The target is an 8-oxo-dGTP diphosphatase from Spirochaetota, a type of enzyme that clears oxidized guanine nucleotides before they enter DNA.

Target sequence: MEERNTTAGIVRQDGKLLIAKRVEGGPVGGLWEFVGGKCRHCETPEEALVREFEEELGISVVVGKLLATHTFENNHVRYHLGAYEVKRVDSKPITLSVHTEIAWVSFSELDAYTFPPSDQAIISQLR

The site spans a patch of beta strands, an adjoining helix and nearby loops, and the binder is a helical miniprotein of 77 residues.

Starting binder sequence: GALRRLRRRYYRLYNETMQRPTPEGRLEGFKRLLAQAAADAASGRRSPAELIFLRGMMDLIRSAIADDAEAVRRANQ

The two are predicted to dock like this:
Amino acid sequence: MEERNTTAGIVRQDGKLLIAKRVEGGPVGGLWEFVGGKCRHCETPEEALVREFEEELGISVVVGKLLATHTFENNHVRYHLGAYEVKRVDSKPITLSVHTEIAWVSFSELDAYTFPPSDQAIISQLR
Amino acid sequence: GALRRLRRRYYRLYNETMQRPTPEGRLEGFKRLLAQAAADAASGRRSPAELIFLRGMMDLIRSAIADDAEAVRRANQ
């Protein structure tokens, strides 16, 4: 079975977490998520997160420790999802490409948002 | 490029330090890594992008130091 790494970035600022809502359409359209994505060939999870935050939000980040993991299967691929601490290191305006909005929410407020199952598994491991 | 190599080096060292079994060992390792990052940033041989990365890494390392220092203090009570 093919195996791939995928990533989620957990950004905390002033006690709040960054979440983003996907554009409508597709299987996860309109759902909220932690920003991240699949690792490319020969790409580390840290490199993938730096690239994904630049591509999707237009911001520069550094990647810290692994906070949570979740393994799932889709179309005969086993995905290893790693959720990493991520810190923004620039002051550029956030620009959206595949999301329609962002929100800064407390941990308790996460219950008000709809996430894919993989993100829910990550949330259950955060605190 | 130079930024990619710098990132890979620091992420490897950061992750290796996180894997040390005791908070005392992690604290020692992060203090050394912080000093290394500060020296790199002060070298005069780094691009603006490398300096931004190094300063961000120093912030993450300082946070890790604070966590492990607290763990050491609790163990000594």
């Amino acid at each position: 079975m093919e195996e791939r790494n995928t990533t989620a970035g957990i950004v905390r600022q002033d006690g709040k977490l960054l979440i983003a809502k996907r554009v409508e359409g597709g299987p996860v359209g309109g759902l909220w998520e932690f920003v991240g994505g699949k690792c490319r060939h020969c790409e580390t999870p840290e490199e993938a997160l730096v690239r994904e935050f630049e591509e999707e939000l237009g911001i520069s980040v550094v990647v810290g420790k692994l906070l949570a993991t979740h393994t799932f299967e889709n179309n005969h691929v086993r995905y290893h999802l790693g959720a990493y601490e991520v810190k923004r290191v620039d002051s550029k305006p956030i620009t959206l490409s595949v999301h329609t909005e962002i929100a800064w929410v407390s941990f308790s407020e996460l219950d008000a948002y709809t996430f894919p199952p993989s993100d829910q598994a990550i949330i259950s491991q955060l605190r | 490029g130079a930024l990619r190599r710098l990132r890979r080096r620091y992420y490897r060292l950061y992750n290796e330090t996180m894997q040390r079994p005791t908070p005392e060992g992690r604290l020692e390792g992060f203090k050394r890594l912080l000093a290394q990052a500060a020296a790199d940033a002060a070298s005069g041989r780094r691009s603006p992008a490398e300096l931004i990365f190094l300063r961000g890494m120093m912030d993450l390392i300082r946070s890790a130091i604070a966590d492990d220092a607290e763990a050491v203090r609790r163990a000594n009570q």

On the target, the strands supply V61, V62, V63, G64, K65, E85 and K87, the helix supplies E46, E47 and V50, and the loops add C42, L66 and V89. The result is a valine-rich surface bordered by charges. Nothing here has been measured: every structure and outcome is a computed prediction.

The binder starts with helix 1 against target C42, E46, E47 and V63 to K65, and helix 3 against target V62, G64, K87 and V89. Each candidate makes one mutation in the reference, which is the best design so far and initially the starting sequence.

The Y14→F candidate is predicted to bind far worse than the reference. Binder Y14, in helix 1, rests against target G64 and K65. Phenylalanine keeps the ring and drops only the hydroxyl, yet the binder can no longer be placed reliably. No hydrogen bond from that hydroxyl to the target is seen, so the contacts do not explain the loss.

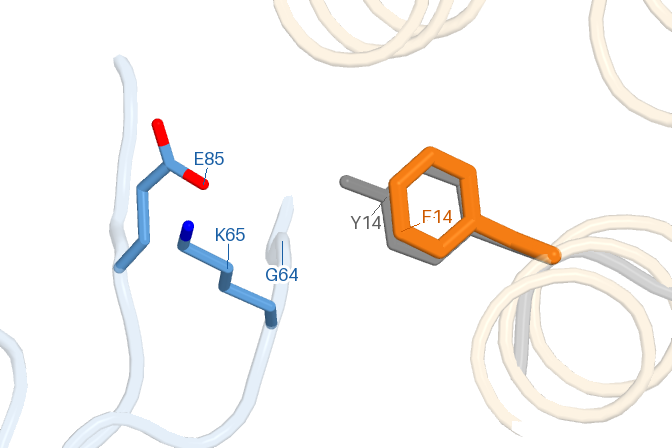
Y14→F laid onto the reference pose near target G64, K65 and E85, with the old side chain gray, the new one orange and target residues blue. These views use one predicted model apiece and draw its polar contacts as dashes; a bond that most other predictions lack is treated as absent in the text.

Applied to the reference, L60→Y strongly disfavors predicted binding. Binder L60 extends from helix 3 onto target V62, G64 and K87, while the tyrosine version finds no dependable binding position. Leucine suits a surface of valine, glycine and the hydrocarbon stem of lysine, and a longer, rigid ring probably fits it poorly.

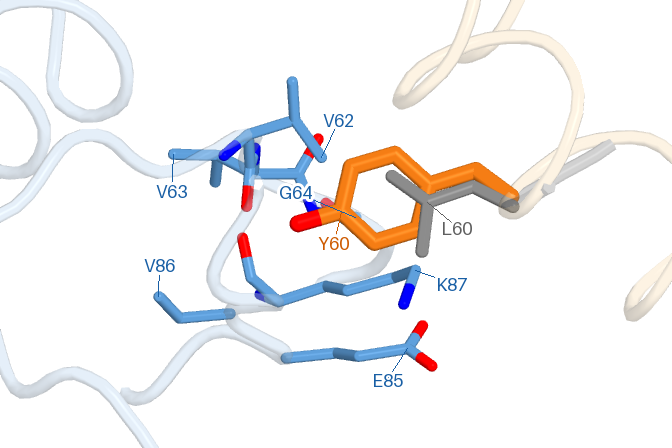
L60→Y laid onto the reference pose, with target V62, V63, G64, E85, V86 and K87.

If the binder undergoes F53→L, its complex is expected to form much less readily. Binder F53, also in helix 3, lies against target V62, and with leucine the arrangement of the complex becomes uncertain. Both side chains are hydrophobic, which suggests that the reach or flat face of the ring matters here.

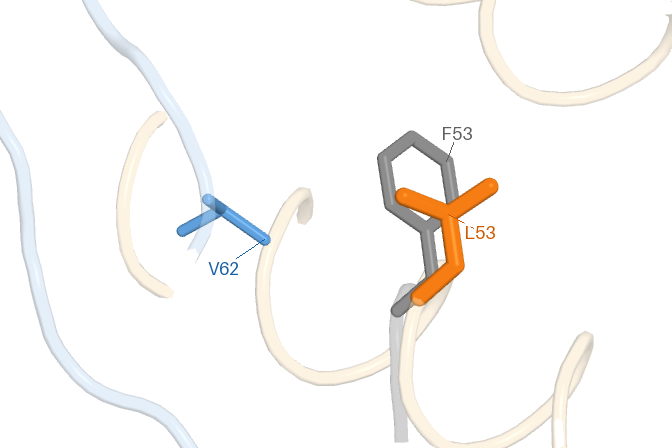
F53→L beside target V62.

By the prediction, Y11→I probably impairs recognition of the target severely. In helix 1, binder Y11 presses against target E46 and V63 and hydrogen bonds to the V63 backbone. Isoleucine is shorter and has no polar group to make that bond, a plausible reason why this candidate yields no convincing complex.

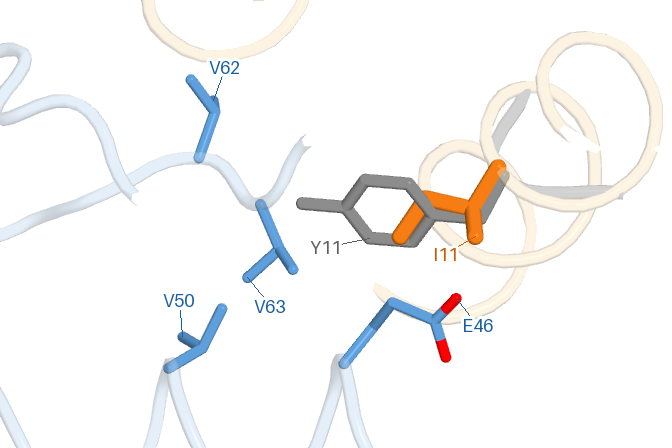
Y11→I laid onto the reference pose, with target E46, V50, V62 and V63.

Set against the reference, the D59→A candidate is computed to bind far more weakly. Binder D59, in helix 3, lies alongside target K87, and with alanine the binder's placement is unresolved. The mutation removes both contact surface and a negative charge next to a lysine, and either could contribute.

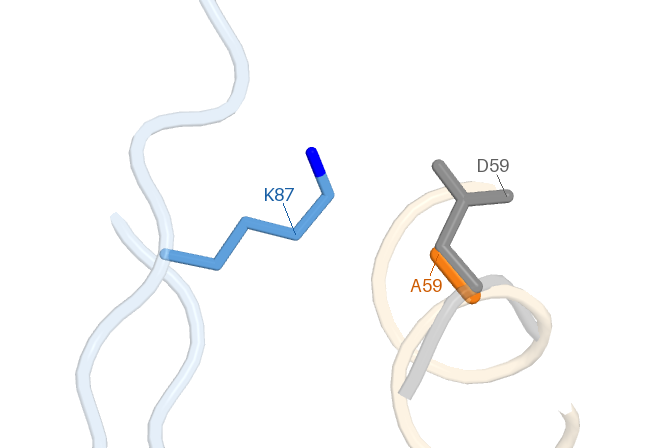
D59→A laid onto the reference pose beside target K87.

Predicted binding by the R20→L candidate trails that of the reference. Binder R20 sits in a loop and makes no lasting contact with the target, yet the leucine version cannot be docked with confidence. The contacts offer no explanation. The starting design remains the reference.

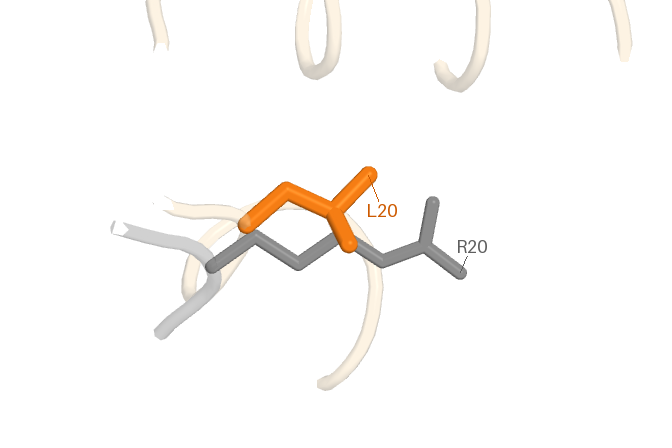
R20→L, with no target residue near enough to draw.

For the N15→R candidate, the modelled interface binds far better. Binder N15, in helix 1, hydrogen bonds to target E46, and arginine turns that contact into a salt bridge. Its long side chain ends in a positively charged group that pairs well with a carboxylate, which likely accounts for the gain. R15 is carried forward in the new reference.

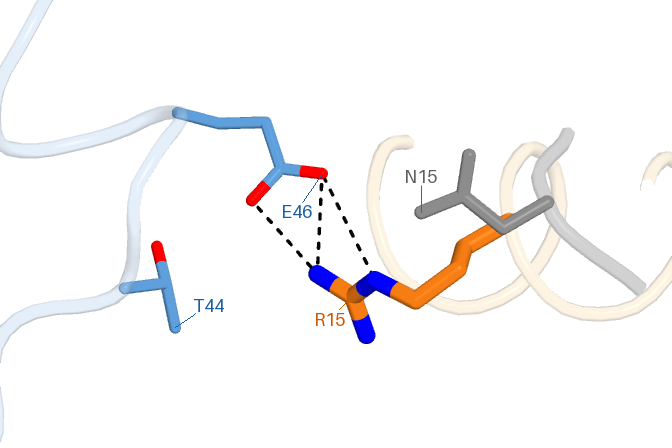
N15→R with target T44 and E46.

Made in this reference, R4→K is about neutral for predicted binding. Binder R4, near the start of helix 1, forms a salt bridge with target E47, whereas lysine only grazes that residue. This bridge therefore seems to contribute little, perhaps because binder R8 also pairs with E47. The reference keeps R4.

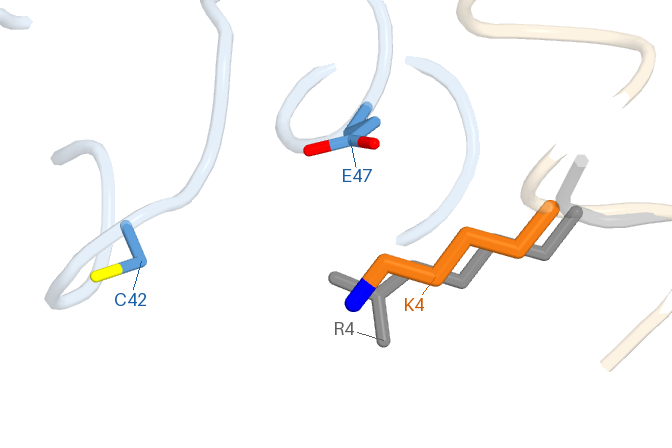
R4→K with target C42 and E47.

With M18→Q, the complex is expected to form more readily. Binder M18, in helix 1, leans on target K65. Glutamine keeps that contact and adds a hydrogen bond to the backbone of target L66. A polar side chain may be more at home than methionine beside a lysine and an accessible stretch of backbone. Q18 joins R15 in the reference.

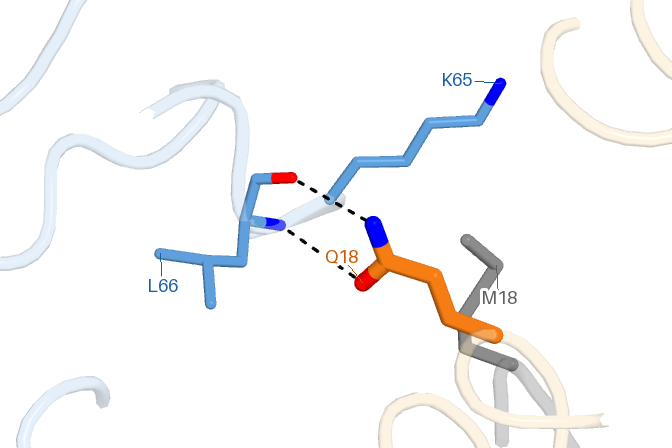
M18→Q with target K65 and L66.

According to the model, Y14→F, now made alongside R15 and Q18, probably enhances recognition. Binder F14 sits against target G64 and K65 just as tyrosine does, while binder R8 loses its packing against target E47. Neither observation explains the gain.

The same mutation is very damaging in the starting design, so its effect depends on the surrounding sequence. Helix 1 may now be anchored well enough to benefit from a less polar ring, though the roles of R15 and Q18 in this cannot be separated. F14 is carried forward.

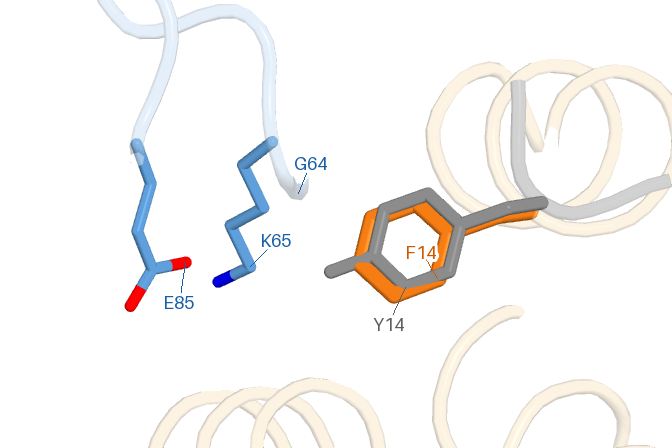
Y14→F with target G64, K65 and E85.

Compared with the updated reference, the Y11→R candidate is predicted to bind far more weakly. Binder Y11 still contacts target E46 and V63 and bonds to the V63 backbone, but arginine leaves the complex without a reliable geometry. Nearby glutamates are evidently not enough to make a positive charge useful. Together with the isoleucine result, this suggests a need for tyrosine's combination of ring and hydroxyl.

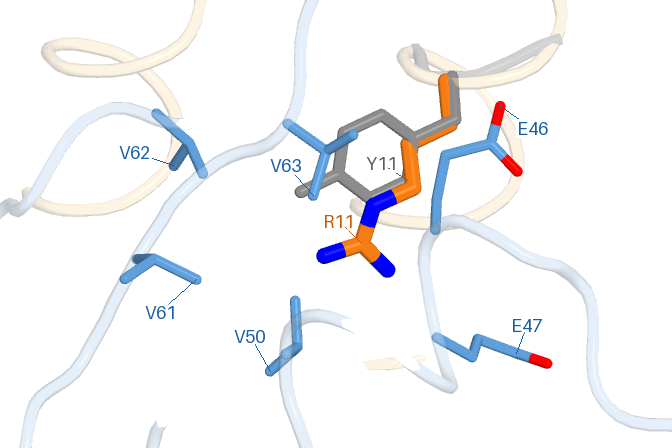
Y11→R laid onto the reference pose, with target E46, E47, V50, V61, V62 and V63.

Computed binding by the Q18→S candidate resembles that of the reference. Serine gives up glutamine's hydrogen bond to the target L66 backbone and only brushes target K65. That cautions against crediting the hydrogen bond for glutamine's advantage over methionine, since a general preference for a polar residue would fit both results. Q18 stays.

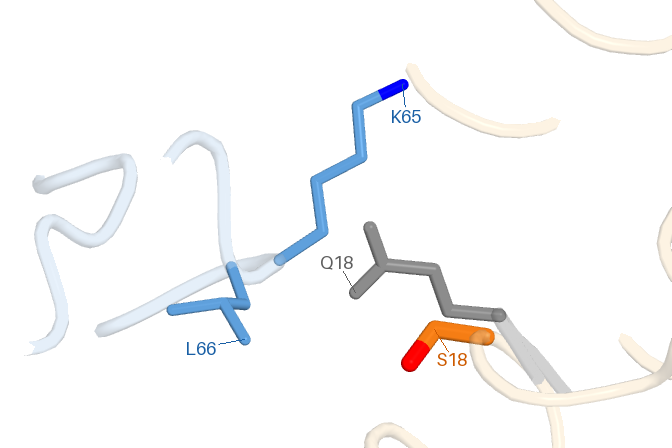
Q18→S with target K65 and L66.

The R4→E candidate is predicted to bind about as well as the reference. By now binder R4 makes only glancing contact with target E47, and glutamate has no persistent partner on the target. Elsewhere, binder L60 gains packing against target G64. With both lysine and a reversed charge tolerated, position 4 appears peripheral, and the reference is unchanged.

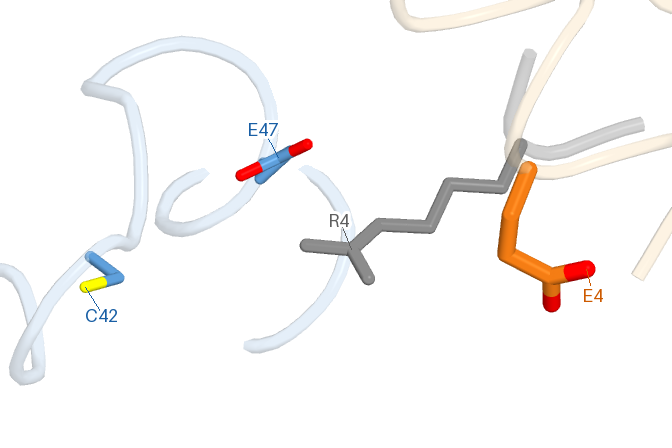
R4→E with target C42 and E47.

Introduced into the reference, A64→L strongly disfavors modelled binding. Binder A64, in helix 3, scarcely reaches target K65, whereas leucine packs against it. Binder R8 also regains its packing on target E47, but binder D59 loses the salt bridge it makes with target K87 in the reference. The extra bulk may disturb how helix 3 sits, so added contact need not mean a better fit.

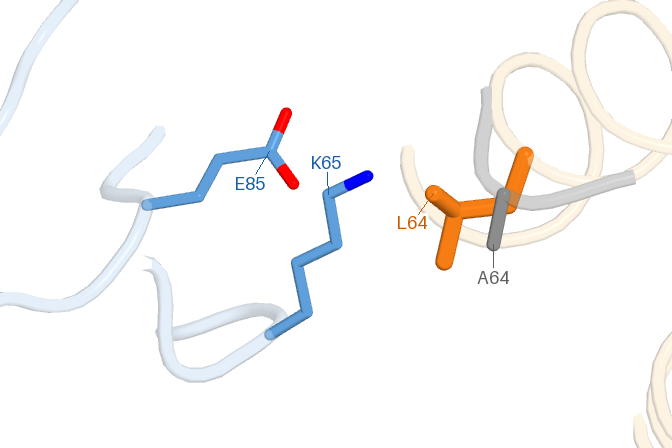
A64→L with target K65 and E85.

If the binder takes on L60→A, its complex is expected to form far less readily. In the reference, binder L60 nestles among target V62, V63, E85 and K87, while alanine merely skims V62, V63, G64 and K87. Binder S63 gains a hydrogen bond to target K87, and binder D59 loses its salt bridge there. Since tyrosine also fares badly, the position seems to need a hydrophobic side chain close to leucine in size and shape.

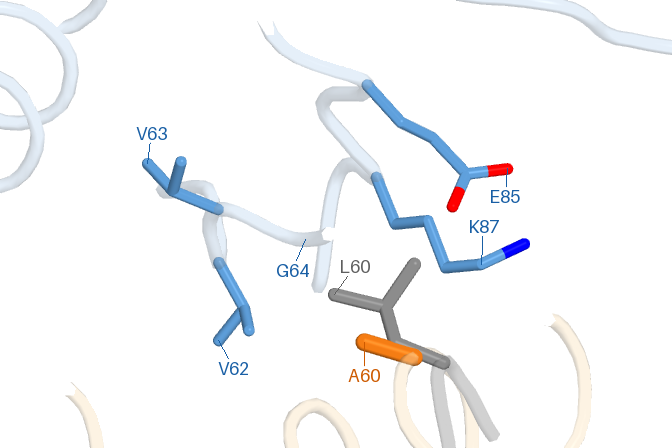
L60→A with target V62, V63, G64, E85 and K87.

In the prediction, A64→V probably impairs recognition by a wide margin. Like alanine, valine makes only faint contact with target K65, and it also grazes target E85. Binder R8 again packs against target E47. The salt bridge from binder D59 is not lost this time, so its loss cannot explain both results at position 64. Limited room beside helix 3 would fit both, although the contacts show no outright clash.

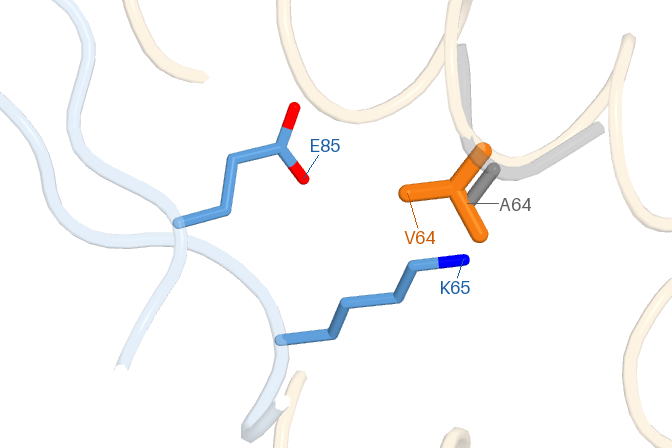
A64→V with target K65 and E85.

Relative to the reference, the R15→K candidate is computed to bind more weakly. Lysine keeps the salt bridge to target E46 and adds a hydrogen bond to target Y84, while binder R8 gains packing on target E47, so the contacts alone do not account for the decline. Arginine's broad, planar charged group may engage E46 better than either lysine or asparagine can. R15 is retained.

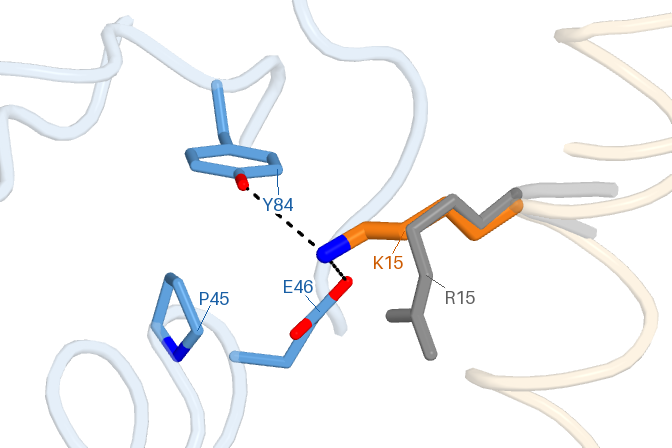
R15→K with target P45, E46 and Y84.

The best design of the series carries Y14→F, N15→R and M18→Q. It ranks far above the start in predicted binding, and its interface is modelled with confidence.

Final binder sequence: GALRRLRRRYYRLFRETQQRPTPEGRLEGFKRLLAQAAADAASGRRSPAELIFLRGMMDLIRSAIADDAEAVRRANQ

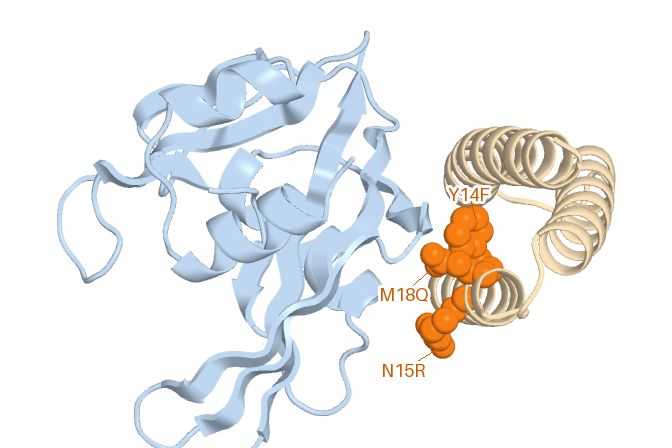
The whole final complex, with the target pale blue, the binder pale orange and the side chains that differ from the start as orange spheres.

Against this target, the predictions favor a binder that covers the valine-rich strands and pairs with the charges around them. On helix 1, they favor tyrosine at 11, bonded to the target V63 backbone, and arginine at 15, paired with target E46. Position 14 lays a ring over target G64 and K65, with phenylalanine preferred once R15 and Q18 are present. Position 18 accepts polar glutamine or serine. Binder R8 bridges to target E47, though it is not varied here, and the charge at position 4 matters little.

On helix 3, the predictions favor phenylalanine at 53 against target V62, aspartate at 59 beside target K87, leucine at 60 on the strands and a small alanine at 64. Binder I52 on target V89, binder M57 on target V62 and a salt bridge from binder D67 to target K65 complete the modelled interface, but their importance is untested.

The changes the predictions disfavor are replacing the rings at binder positions 11 and 53 with non-aromatic side chains, trimming D59, shrinking or enlarging L60, adding bulk at 64, exchanging R15 for lysine and putting leucine in place of the loop residue R20.